User: The target is a bacterial helix-turn-helix domain-containing protein: MNERWLSVEEIADHLGVSRDTVYGWIATREMPAHRVGRLWKFQTSEVDDWVRRGRAADEGSGTIKEEPGRSKPARMSR

The starting binder is an antibody Fv: VH: EVTLKESGPALVKPTQTLTLTCTFSGFSLSIKESSFGWIRQPPGKALEWLANIDKKDEKYYNPSLKNRLTISKDTSKNQVVLTMTNMDPVDTATYYCARVIARRFAVWGQGTMVTVSS VL: DIQMTQSPSSLSASVGDRVTITCLASEDIYIFLAWYQQKPGKAPKLLIYAASRLQSGVPSRFSGSGSGTDYTLTISSLQPEDFATYYCQQNALYPYTFGGGTKVEIK

Co-folded model of the target and the binder:
């Protein structure tokens, strides 16, 4: 099966982060990204491998935030 | 600590090929797993990007120099090499090598001045 | 190619002054901008990357801001060692391109 080229929006959704986080990771942490013309394009296999190597790990910031006023998330069951 | 040092001729005649070598040193770093670039600066003028070579040995060149440039890694000598063909007096400049981290030139060599003159 | 227009080309300032240098890109560079400092006879030194990230070892009086096409380097309180030429550089798209430089001189 051929892997689809994802946009910045799509790879951000895949990782559960903002588009600005994606641009920041490209610019600061060498997140795998390709230019196709003027567009940023991504392959999930490259990006997932980059994540597994610990390259997306925060240097003391950027945890998935629990929103105030929510009941306990089902995080441990997911 | 990472250091870079450029070496090559200080004087080159017009039409000759310039070969510059950047020697890379530092603990816990592999030239194979590192990205590098070359930048030049004519006397009293702005910086001009020449070429990059990435971790996958992919090479990128300034198109304004019309295939005059070749960049390569020599992992056995821990060196990055730039060749520039058909030198002209307008190519007189200080030539810098630099380590590239996430698209930025994070560490620069001291530079080597190359004069192109008859 | 992405053109980088840097202003001013030179300025005179006193120790303690707040200095602001502007860099305009000919198209959106999505925060892929670096700032370099160069003293006479020396290699450039990286100050700021990703528009606003301070390079290790750079004093906190240096800051960068901007997005899209408009970027700024600020020195909050100019020191004697800050008299130098400053260059912006986009690294969004090859070929990488530099601004023309801003020379900061003692008044």
């Amino acid at each position: 099966m051929n892997e689809r080229w994802l946009s910045v929006e799509e790879i951000a959704d895949h990782l559960g982060v903002s588009r600005d986080t994606v641009y920041g990771w490209i610019a600061t942490r060498e997140m795998p990204a390709h230019r196709v013309g003027r567009l940023w394009k991504f392959q999930t296999s490259e990006v997932d491998d980059w994540v597994r190597r610990g390259r997306a790990a925060d240097e003391g910031s950027g945890t998935i935030k629990e929103e105030p006023g929510r009941s306990k998330p089902a995080r441990m069951s997911r | 600590e990472v250091t870079l040092k450029e070496s090559g001729p200080a004087l080159v005649k017009p039409t000759q090929t310039l070969t510059l070598t950047c020697t890379f040193s530092g603990f816990s770093l592999s030239i194979k797993e590192s990205s590098f670039g070359w930048i030049r600066q004519p006397p009293g003028k702005a910086l001009e990007w020449l070429a990059n070579i990435d971790k996958k040995d992919e090479k990128y060149y300034n198109p304004s120099l019309k295939n005059r440039l070749t960049i390569s890694k020599d992992t056995s000598k821990n060196q990055v090499v730039l060749t520039m063909t058909n030198m002209d007096p307008v190519d007189t400049a200080t030539y810098y090598c630099a380590r590239v981290i996430a698209r930025r030139f994070a560490v620069w060599g001291q530079g080597t001045m190359v004069t192109v003159s008859s | 190619d992405i053109q980088m227009t840097q202003s001013p080309s030179s300025l005179s300032a006193s120790v303690g002054d707040r200095v602001t240098i502007t860099c305009l890109a000919s198209e959106d560079i999505y925060i892929f901008l670096a700032w370099y400092q160069q003293k006479p006879g020396k290699a450039p030194k990286l100050l700021i990357y990703a528009a606003s990230r301070l390079q290790s070892g750079v004093p906190s009086r240096f800051s960068g801001s901007g997005s899209g096409t408009d970027y700024t380097l600020t020195i909050s309180s100019l020191q004697p060692e800050d008299f130098a030429t400053y260059y912006c550089q986009q690294n969004a798209l090859y070929p990488y391109t530099f601004g023309g430089g801003t020379k900061v001189e003692i008044k």

Where do they meet?

Model: All structures and outcomes here are computed predictions, plausible but unverified by measurement. Numbering is sequential along each chain, with HC and LC marking the binder's heavy and light chains.

LC Tyr30 and Phe32 cover a largely hydrophobic patch formed by target Tyr23, Ile26, Ala27 and Trp40. HC Arg103 also rests on target Trp40, while HC Ala102 and LC Tyr49 meet target Thr28. Salt bridges join HC Lys55, HC Lys56 and LC Glu27 to target Glu30, Glu46 and Arg38, respectively.

User: Which way does affinity shift with LC Tyr30→Trp and LC Arg53→Lys?

Model: Downward; predicted affinity drops. LC Tyr30 lies against target Tyr23, and LC Arg53 grazes target Thr28. The mutant has no reliable pose, so its contacts cannot explain the loss. The starting design remains the current lead.

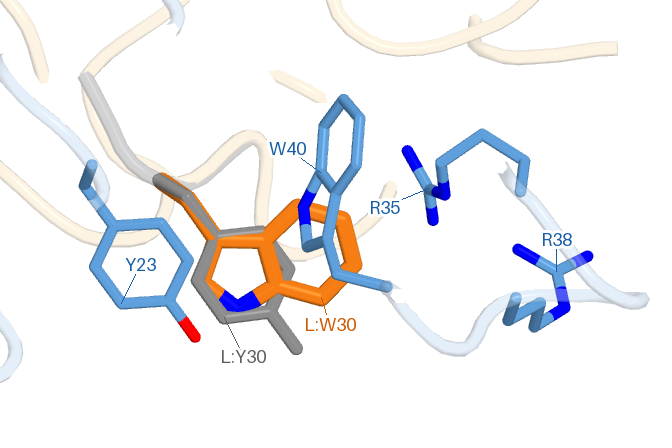
LC Tyr30→Trp is overlaid on the earlier pose, with the old side chain gray, the new one orange, and target Tyr23, Arg35, Arg38 and Trp40 blue. Throughout, dashed lines are the polar contacts of just the one model drawn; the text goes by what most predictions agree on, which may be fewer bonds.

User: What would you anticipate from HC Lys56→Tyr with LC Tyr30→Trp?

Model: A decline in predicted binding. Neutral tyrosine cannot keep HC Lys56's salt bridge to target Glu46, and tryptophan enlarges the ring that meets target Tyr23. Either could matter, but the mutant's placement is uncertain.

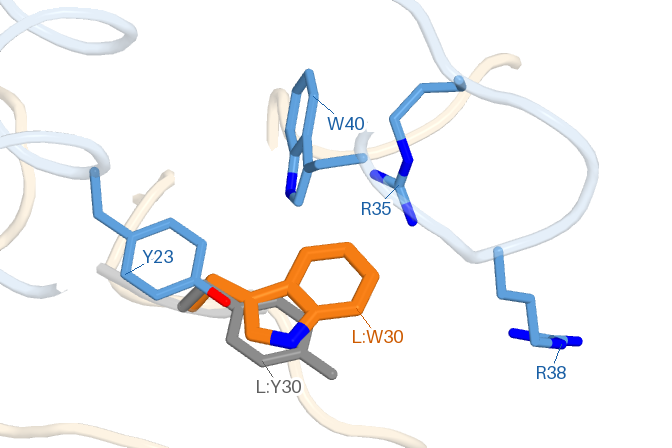
LC Tyr30→Trp is overlaid on the earlier pose near target Tyr23 and Trp40.

User: Do HC Lys55→Tyr, HC Ala102→Trp and LC Glu27→Trp leave binding unchanged?

Model: No, predicted binding falls sharply, and no dependable pose emerges. The charges that pair with target Glu30 and Arg38 disappear, and a bulky ring replaces a methyl against target Thr28, possibly crowding it.

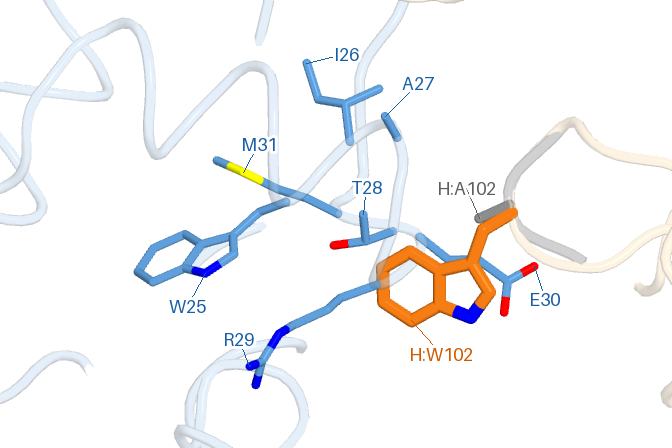
HC Ala102→Trp is overlaid on the earlier pose near target Thr28 and Glu30.

User: Does LC Arg53→Leu with LC Ala92→Phe improve on the current lead?

Model: No, modelled binding is far weaker. LC Arg53 only brushes target Thr28, but LC Ala92 in CDR-L3 makes a backbone hydrogen bond to target Arg35. A phenyl ring might disturb that close approach, though the new contacts are unresolved.

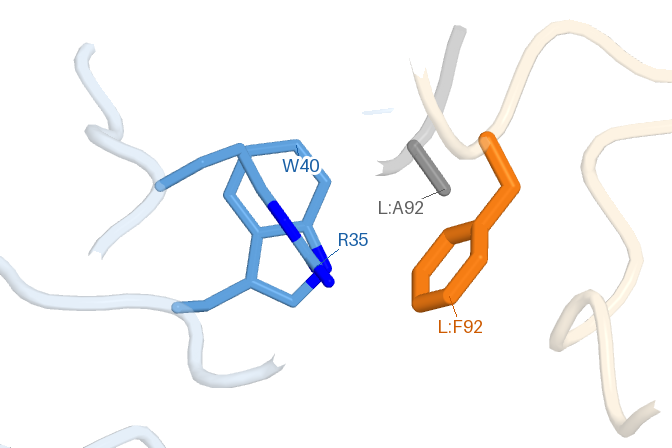
LC Ala92→Phe is shown with target Arg35 and Trp40.

User: Where do LC Glu27→Arg and LC Ile31→Val move affinity?

Model: Steeply downward, the prediction says. LC Ile31 scarcely reaches target Tyr23 and Gly24, whereas LC Glu27 pairs with target Arg38. Reversing that charge plausibly turns attraction into repulsion, although there is no trustworthy pose to check.

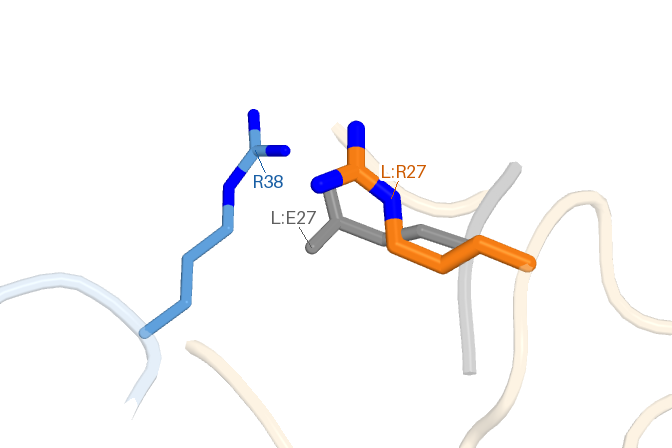
LC Glu27→Arg is shown with target Arg38.

User: What should I expect from LC Ala92→Leu and LC Leu93→Phe?

Model: A large predicted decline. In the current lead, this stretch hydrogen-bonds to target Arg35 and skims Gly37 and Arg38. The mutant cannot be placed with confidence; more hydrophobic bulk may fit poorly beside those arginines.

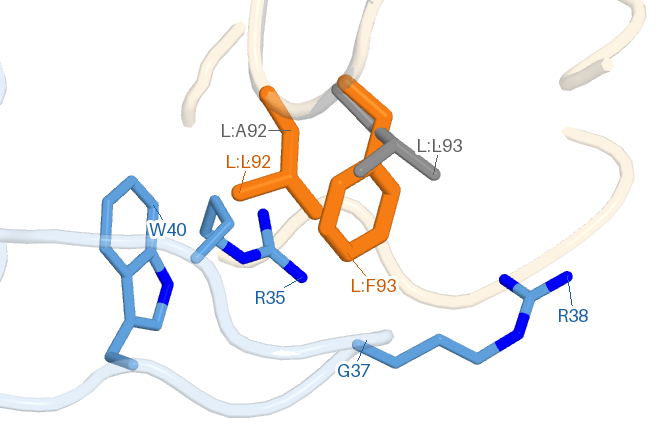
LC Ala92→Leu and Leu93→Phe are overlaid on the earlier pose near target Arg35 and Arg38.

User: Is binding the same after HC Arg103→Pro and LC Tyr49→Ala?

Model: No, computed binding is much worse, with no settled pose. The edits remove side chains resting on target Trp40 and Thr28, respectively, and proline may also distort CDR-H3.

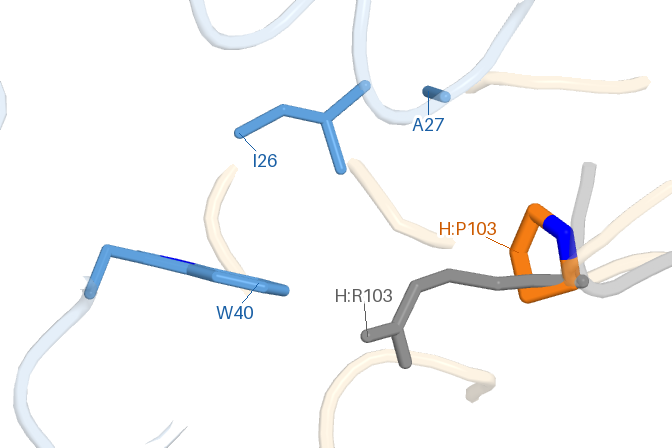
HC Arg103→Pro is overlaid on the earlier pose near target Ile26, Ala27 and Trp40.

User: Does LC Tyr30→Trp with LC Ile31→Pro beat the current lead?

Model: Yes, predicted binding improves greatly, and this mutant becomes the current lead. Where tyrosine meets only target Tyr23, LC Trp30 also covers target Asp20 and makes a backbone hydrogen bond to target Arg78. LC Pro31 sits against target Tyr23, which isoleucine hardly reaches. The pose shifts, bringing HC Arg103 near the like charge of target Arg35.

Since the same tryptophan appears in two losing mutants, proline may shape CDR-L1 so that the larger ring fits, though neither edit is tested alone.

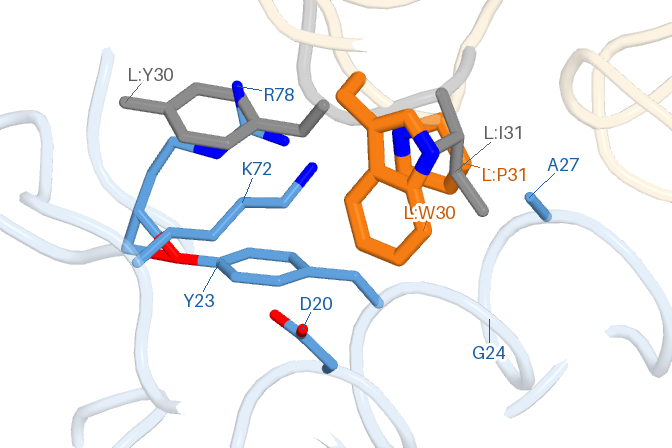
LC Tyr30→Trp and Ile31→Pro are shown near target Asp20, Tyr23 and Arg78, with the old binder laid onto the new pose.

User: Which direction does affinity take with HC Lys56→Tyr and LC Leu93→Trp?

Model: Downward; affinity is expected to drop. HC Tyr56 gives up the bridge to target Glu46 and finds no lasting partner, while LC Trp93 lies on target Arg35 and Arg38, as leucine now does. The pose moves, and HC Lys55 loses target Glu30. The two broken salt bridges are a plausible cause.

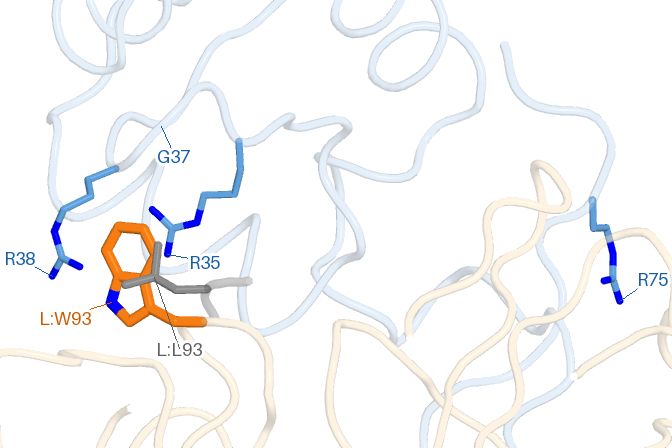
LC Leu93→Trp is shown with target Arg35 and Arg38.

User: What outcome follows HC Ile101→Val, LC Asp28→Glu and LC Trp30→Leu?

Model: A large decline in modelled binding, without a credible pose. HC Ile101 only grazes target Glu30, while both LC residues make backbone hydrogen bonds to target Arg78. Leucine also lacks the broad ring that covers target Asp20 and Tyr23, which may contribute.

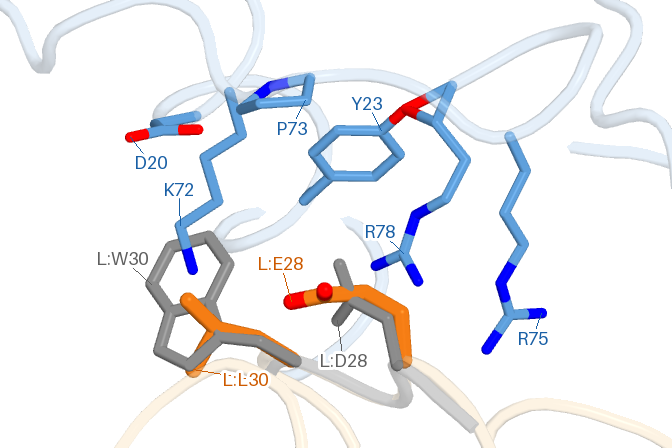
LC Trp30→Leu and Asp28→Glu are overlaid on the earlier pose near target Asp20, Tyr23 and Arg78.

User: Does binding hold steady with HC Arg104→Tyr and LC Trp30→Glu?

Model: No, it is predicted to fall steeply. HC Arg104 makes only glancing contact with target Ala27 and Thr28. Glutamate at LC 30 sacrifices aromatic packing and could repel target Asp20, although the new arrangement is unclear.

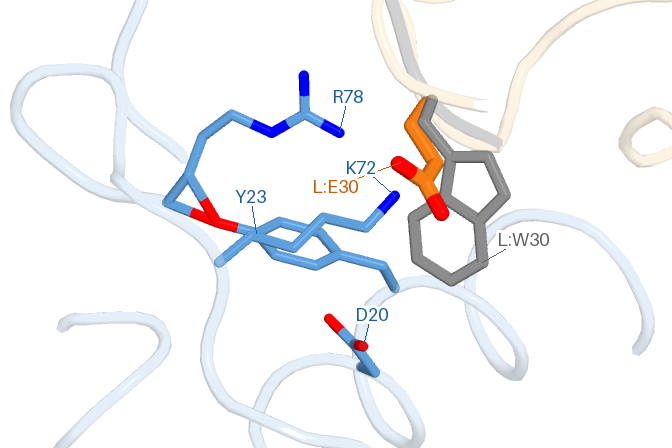
LC Trp30→Glu is overlaid on the earlier pose near target Asp20 and Tyr23.

User: Are LC Pro31→Leu, LC Phe32→Tyr and LC Arg53→Ile an improvement?

Model: No, predicted binding is far poorer, and the pose is undetermined. LC Arg53 hardly meets target Thr28, but LC Pro31 rests on target Tyr23, and LC Phe32 on target Ile26, Ala27 and Trp40. Loosening the loop or burying a hydroxyl could each be costly.

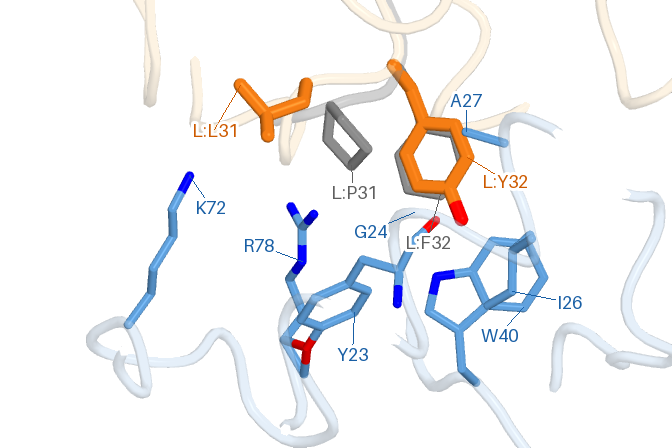
LC Phe32→Tyr and Pro31→Leu are overlaid on the earlier pose near target Tyr23, Ile26 and Trp40.

User: How does affinity shift with HC Val100→Ile, LC Trp30→Ile and LC Leu93→Asp?

Model: Sharply downward in the prediction, with no reliable geometry. HC Val100 has no stable target contact. The likelier costs are losing LC Trp30's ring over target Asp20 and Tyr23, and LC Leu93's packing along target Arg35 and Arg38.

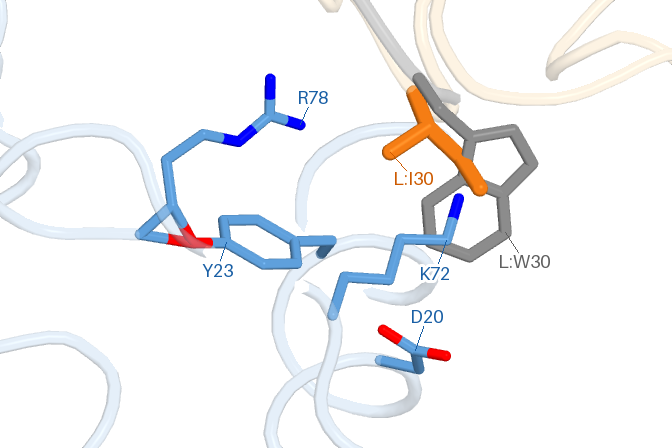
LC Trp30→Ile is overlaid on the earlier pose near target Asp20 and Tyr23.

User: What do you anticipate for HC Glu58→Asp with LC Leu93→Trp?

Model: A predicted decline. Neither residue at HC 58 engages the target steadily. The pose shifts, and LC Trp93 keeps leucine's contacts with target Arg35 and Arg38 while adding Pro73 and Ala74. These contacts do not explain the loss.

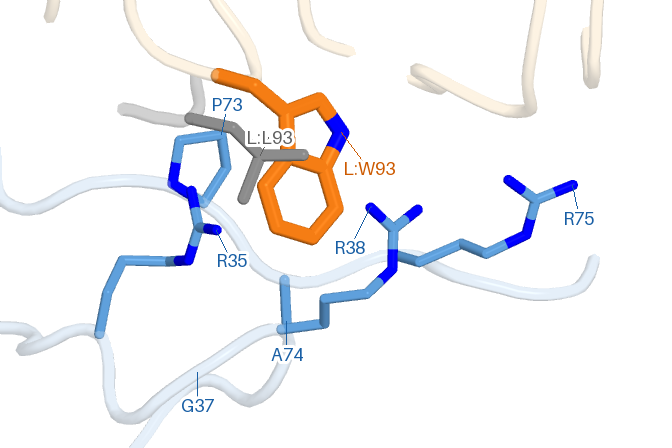
LC Leu93→Trp is shown with target Arg35, Arg38, Pro73 and Ala74.

User: Do HC Ala102→Leu and LC Ile29→Phe leave binding as it is?

Model: No, computed binding drops heavily. HC Ala102 nestles against target Thr28 and Glu30, and LC Ile29 just brushes target Arg78. The mutant's position is uncertain, but as with tryptophan earlier, HC 102 may lack room for a larger side chain.

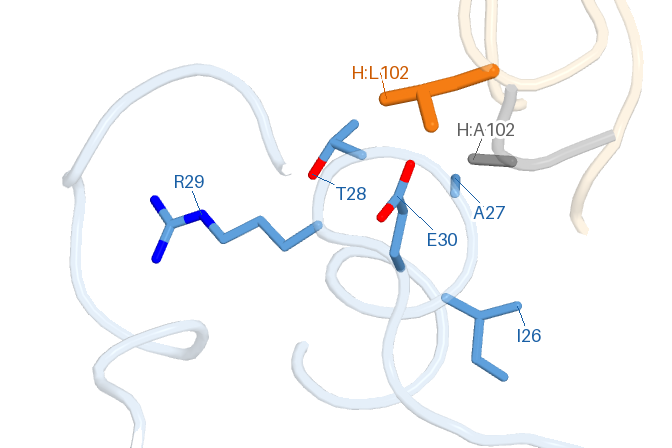
HC Ala102→Leu is shown with target Thr28 and Glu30.

User: Do HC Arg103→Met, LC Arg53→Lys and LC Ala92→Asp improve on the current lead?

Model: Yes, predicted binding improves, and all three edits join the current lead. HC Met103 keeps the contact with target Trp40, adds Ile26, and removes a positive charge near target Arg35. LC Asp92 retains the backbone hydrogen bond to target Arg35 and gains salt bridges to Arg35 and Arg78. LC Lys53 trades a faint touch on target Thr28 for packing against Ser61 and Ile64 and a hydrogen bond to Ser61's backbone.

Better charge matching plausibly helps, but no single edit can take the credit.

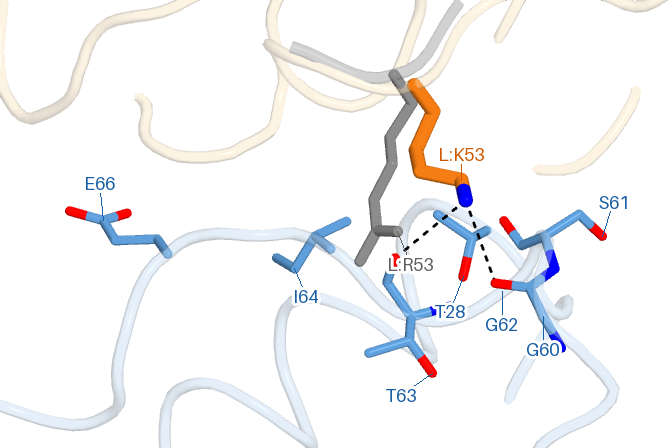
LC Arg53→Lys is shown with target Thr28, Ser61 and Ile64.

User: Which way do HC Ala102→Lys and LC Phe32→Tyr send affinity?

Model: Far downward, by prediction, leaving no convincing pose. Lysine may be too long for alanine's place against target Thr28 and Glu30, despite the attractive charge. Tyrosine adds a hydroxyl where LC Phe32 meets target Tyr23, Ile26, Ala27 and Trp40, perhaps without a hydrogen-bond partner.

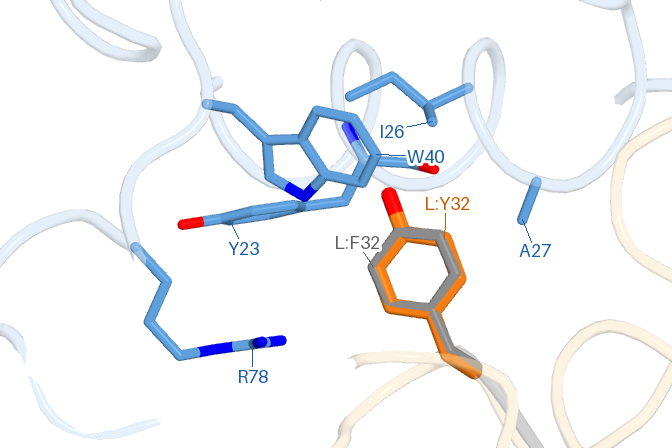
LC Phe32→Tyr is overlaid on the earlier pose near target Tyr23, Ile26, Ala27 and Trp40.

User: Which design is best overall?

Model: The one carrying HC Arg103→Met with LC Tyr30→Trp, Ile31→Pro, Arg53→Lys and Ala92→Asp. It is predicted to bind far better than the start, with a confidently modelled interface.

Its sequence is: VH: EVTLKESGPALVKPTQTLTLTCTFSGFSLSIKESSFGWIRQPPGKALEWLANIDKKDEKYYNPSLKNRLTISKDTSKNQVVLTMTNMDPVDTATYYCARVIAMRFAVWGQGTMVTVSS VL: DIQMTQSPSSLSASVGDRVTITCLASEDIWPFLAWYQQKPGKAPKLLIYAASKLQSGVPSRFSGSGSGTDYTLTISSLQPEDFATYYCQQNDLYPYTFGGGTKVEIK

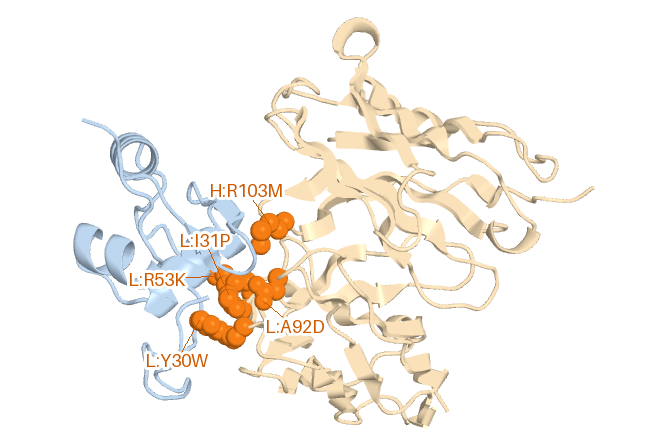
The whole final complex shows the target in pale blue and the binder in pale orange, with side chains that differ from the start as orange spheres.

User: What does this target want from a binder?

Model: The predictions favor a ring-rich CDR-L1 around target Tyr23: broad LC Trp30 paired with rigid LC Pro31, then nonpolar LC Phe32. That phenylalanine shares target Ile26 and Trp40 with uncharged HC Met103. Small HC Ala102 and aromatic LC Tyr49 meet target Thr28, and LC Leu93 lies along target Arg35 and Arg38.

Around this core, they favor complementary charges: LC Glu27 and Asp92 for the target's arginines, and HC Lys55 and Lys56 for target Glu30 and Glu46. LC Lys53 offers a hydrogen bond to target Ser61.

They disfavor mutants that break those salt bridges, enlarge HC 102, put hydrophobic bulk at LC 92 or aromatic rings at LC 93, remove the ring at LC 30, or add a hydroxyl at LC 32. Every mutant combines edits, so each preference is an inference.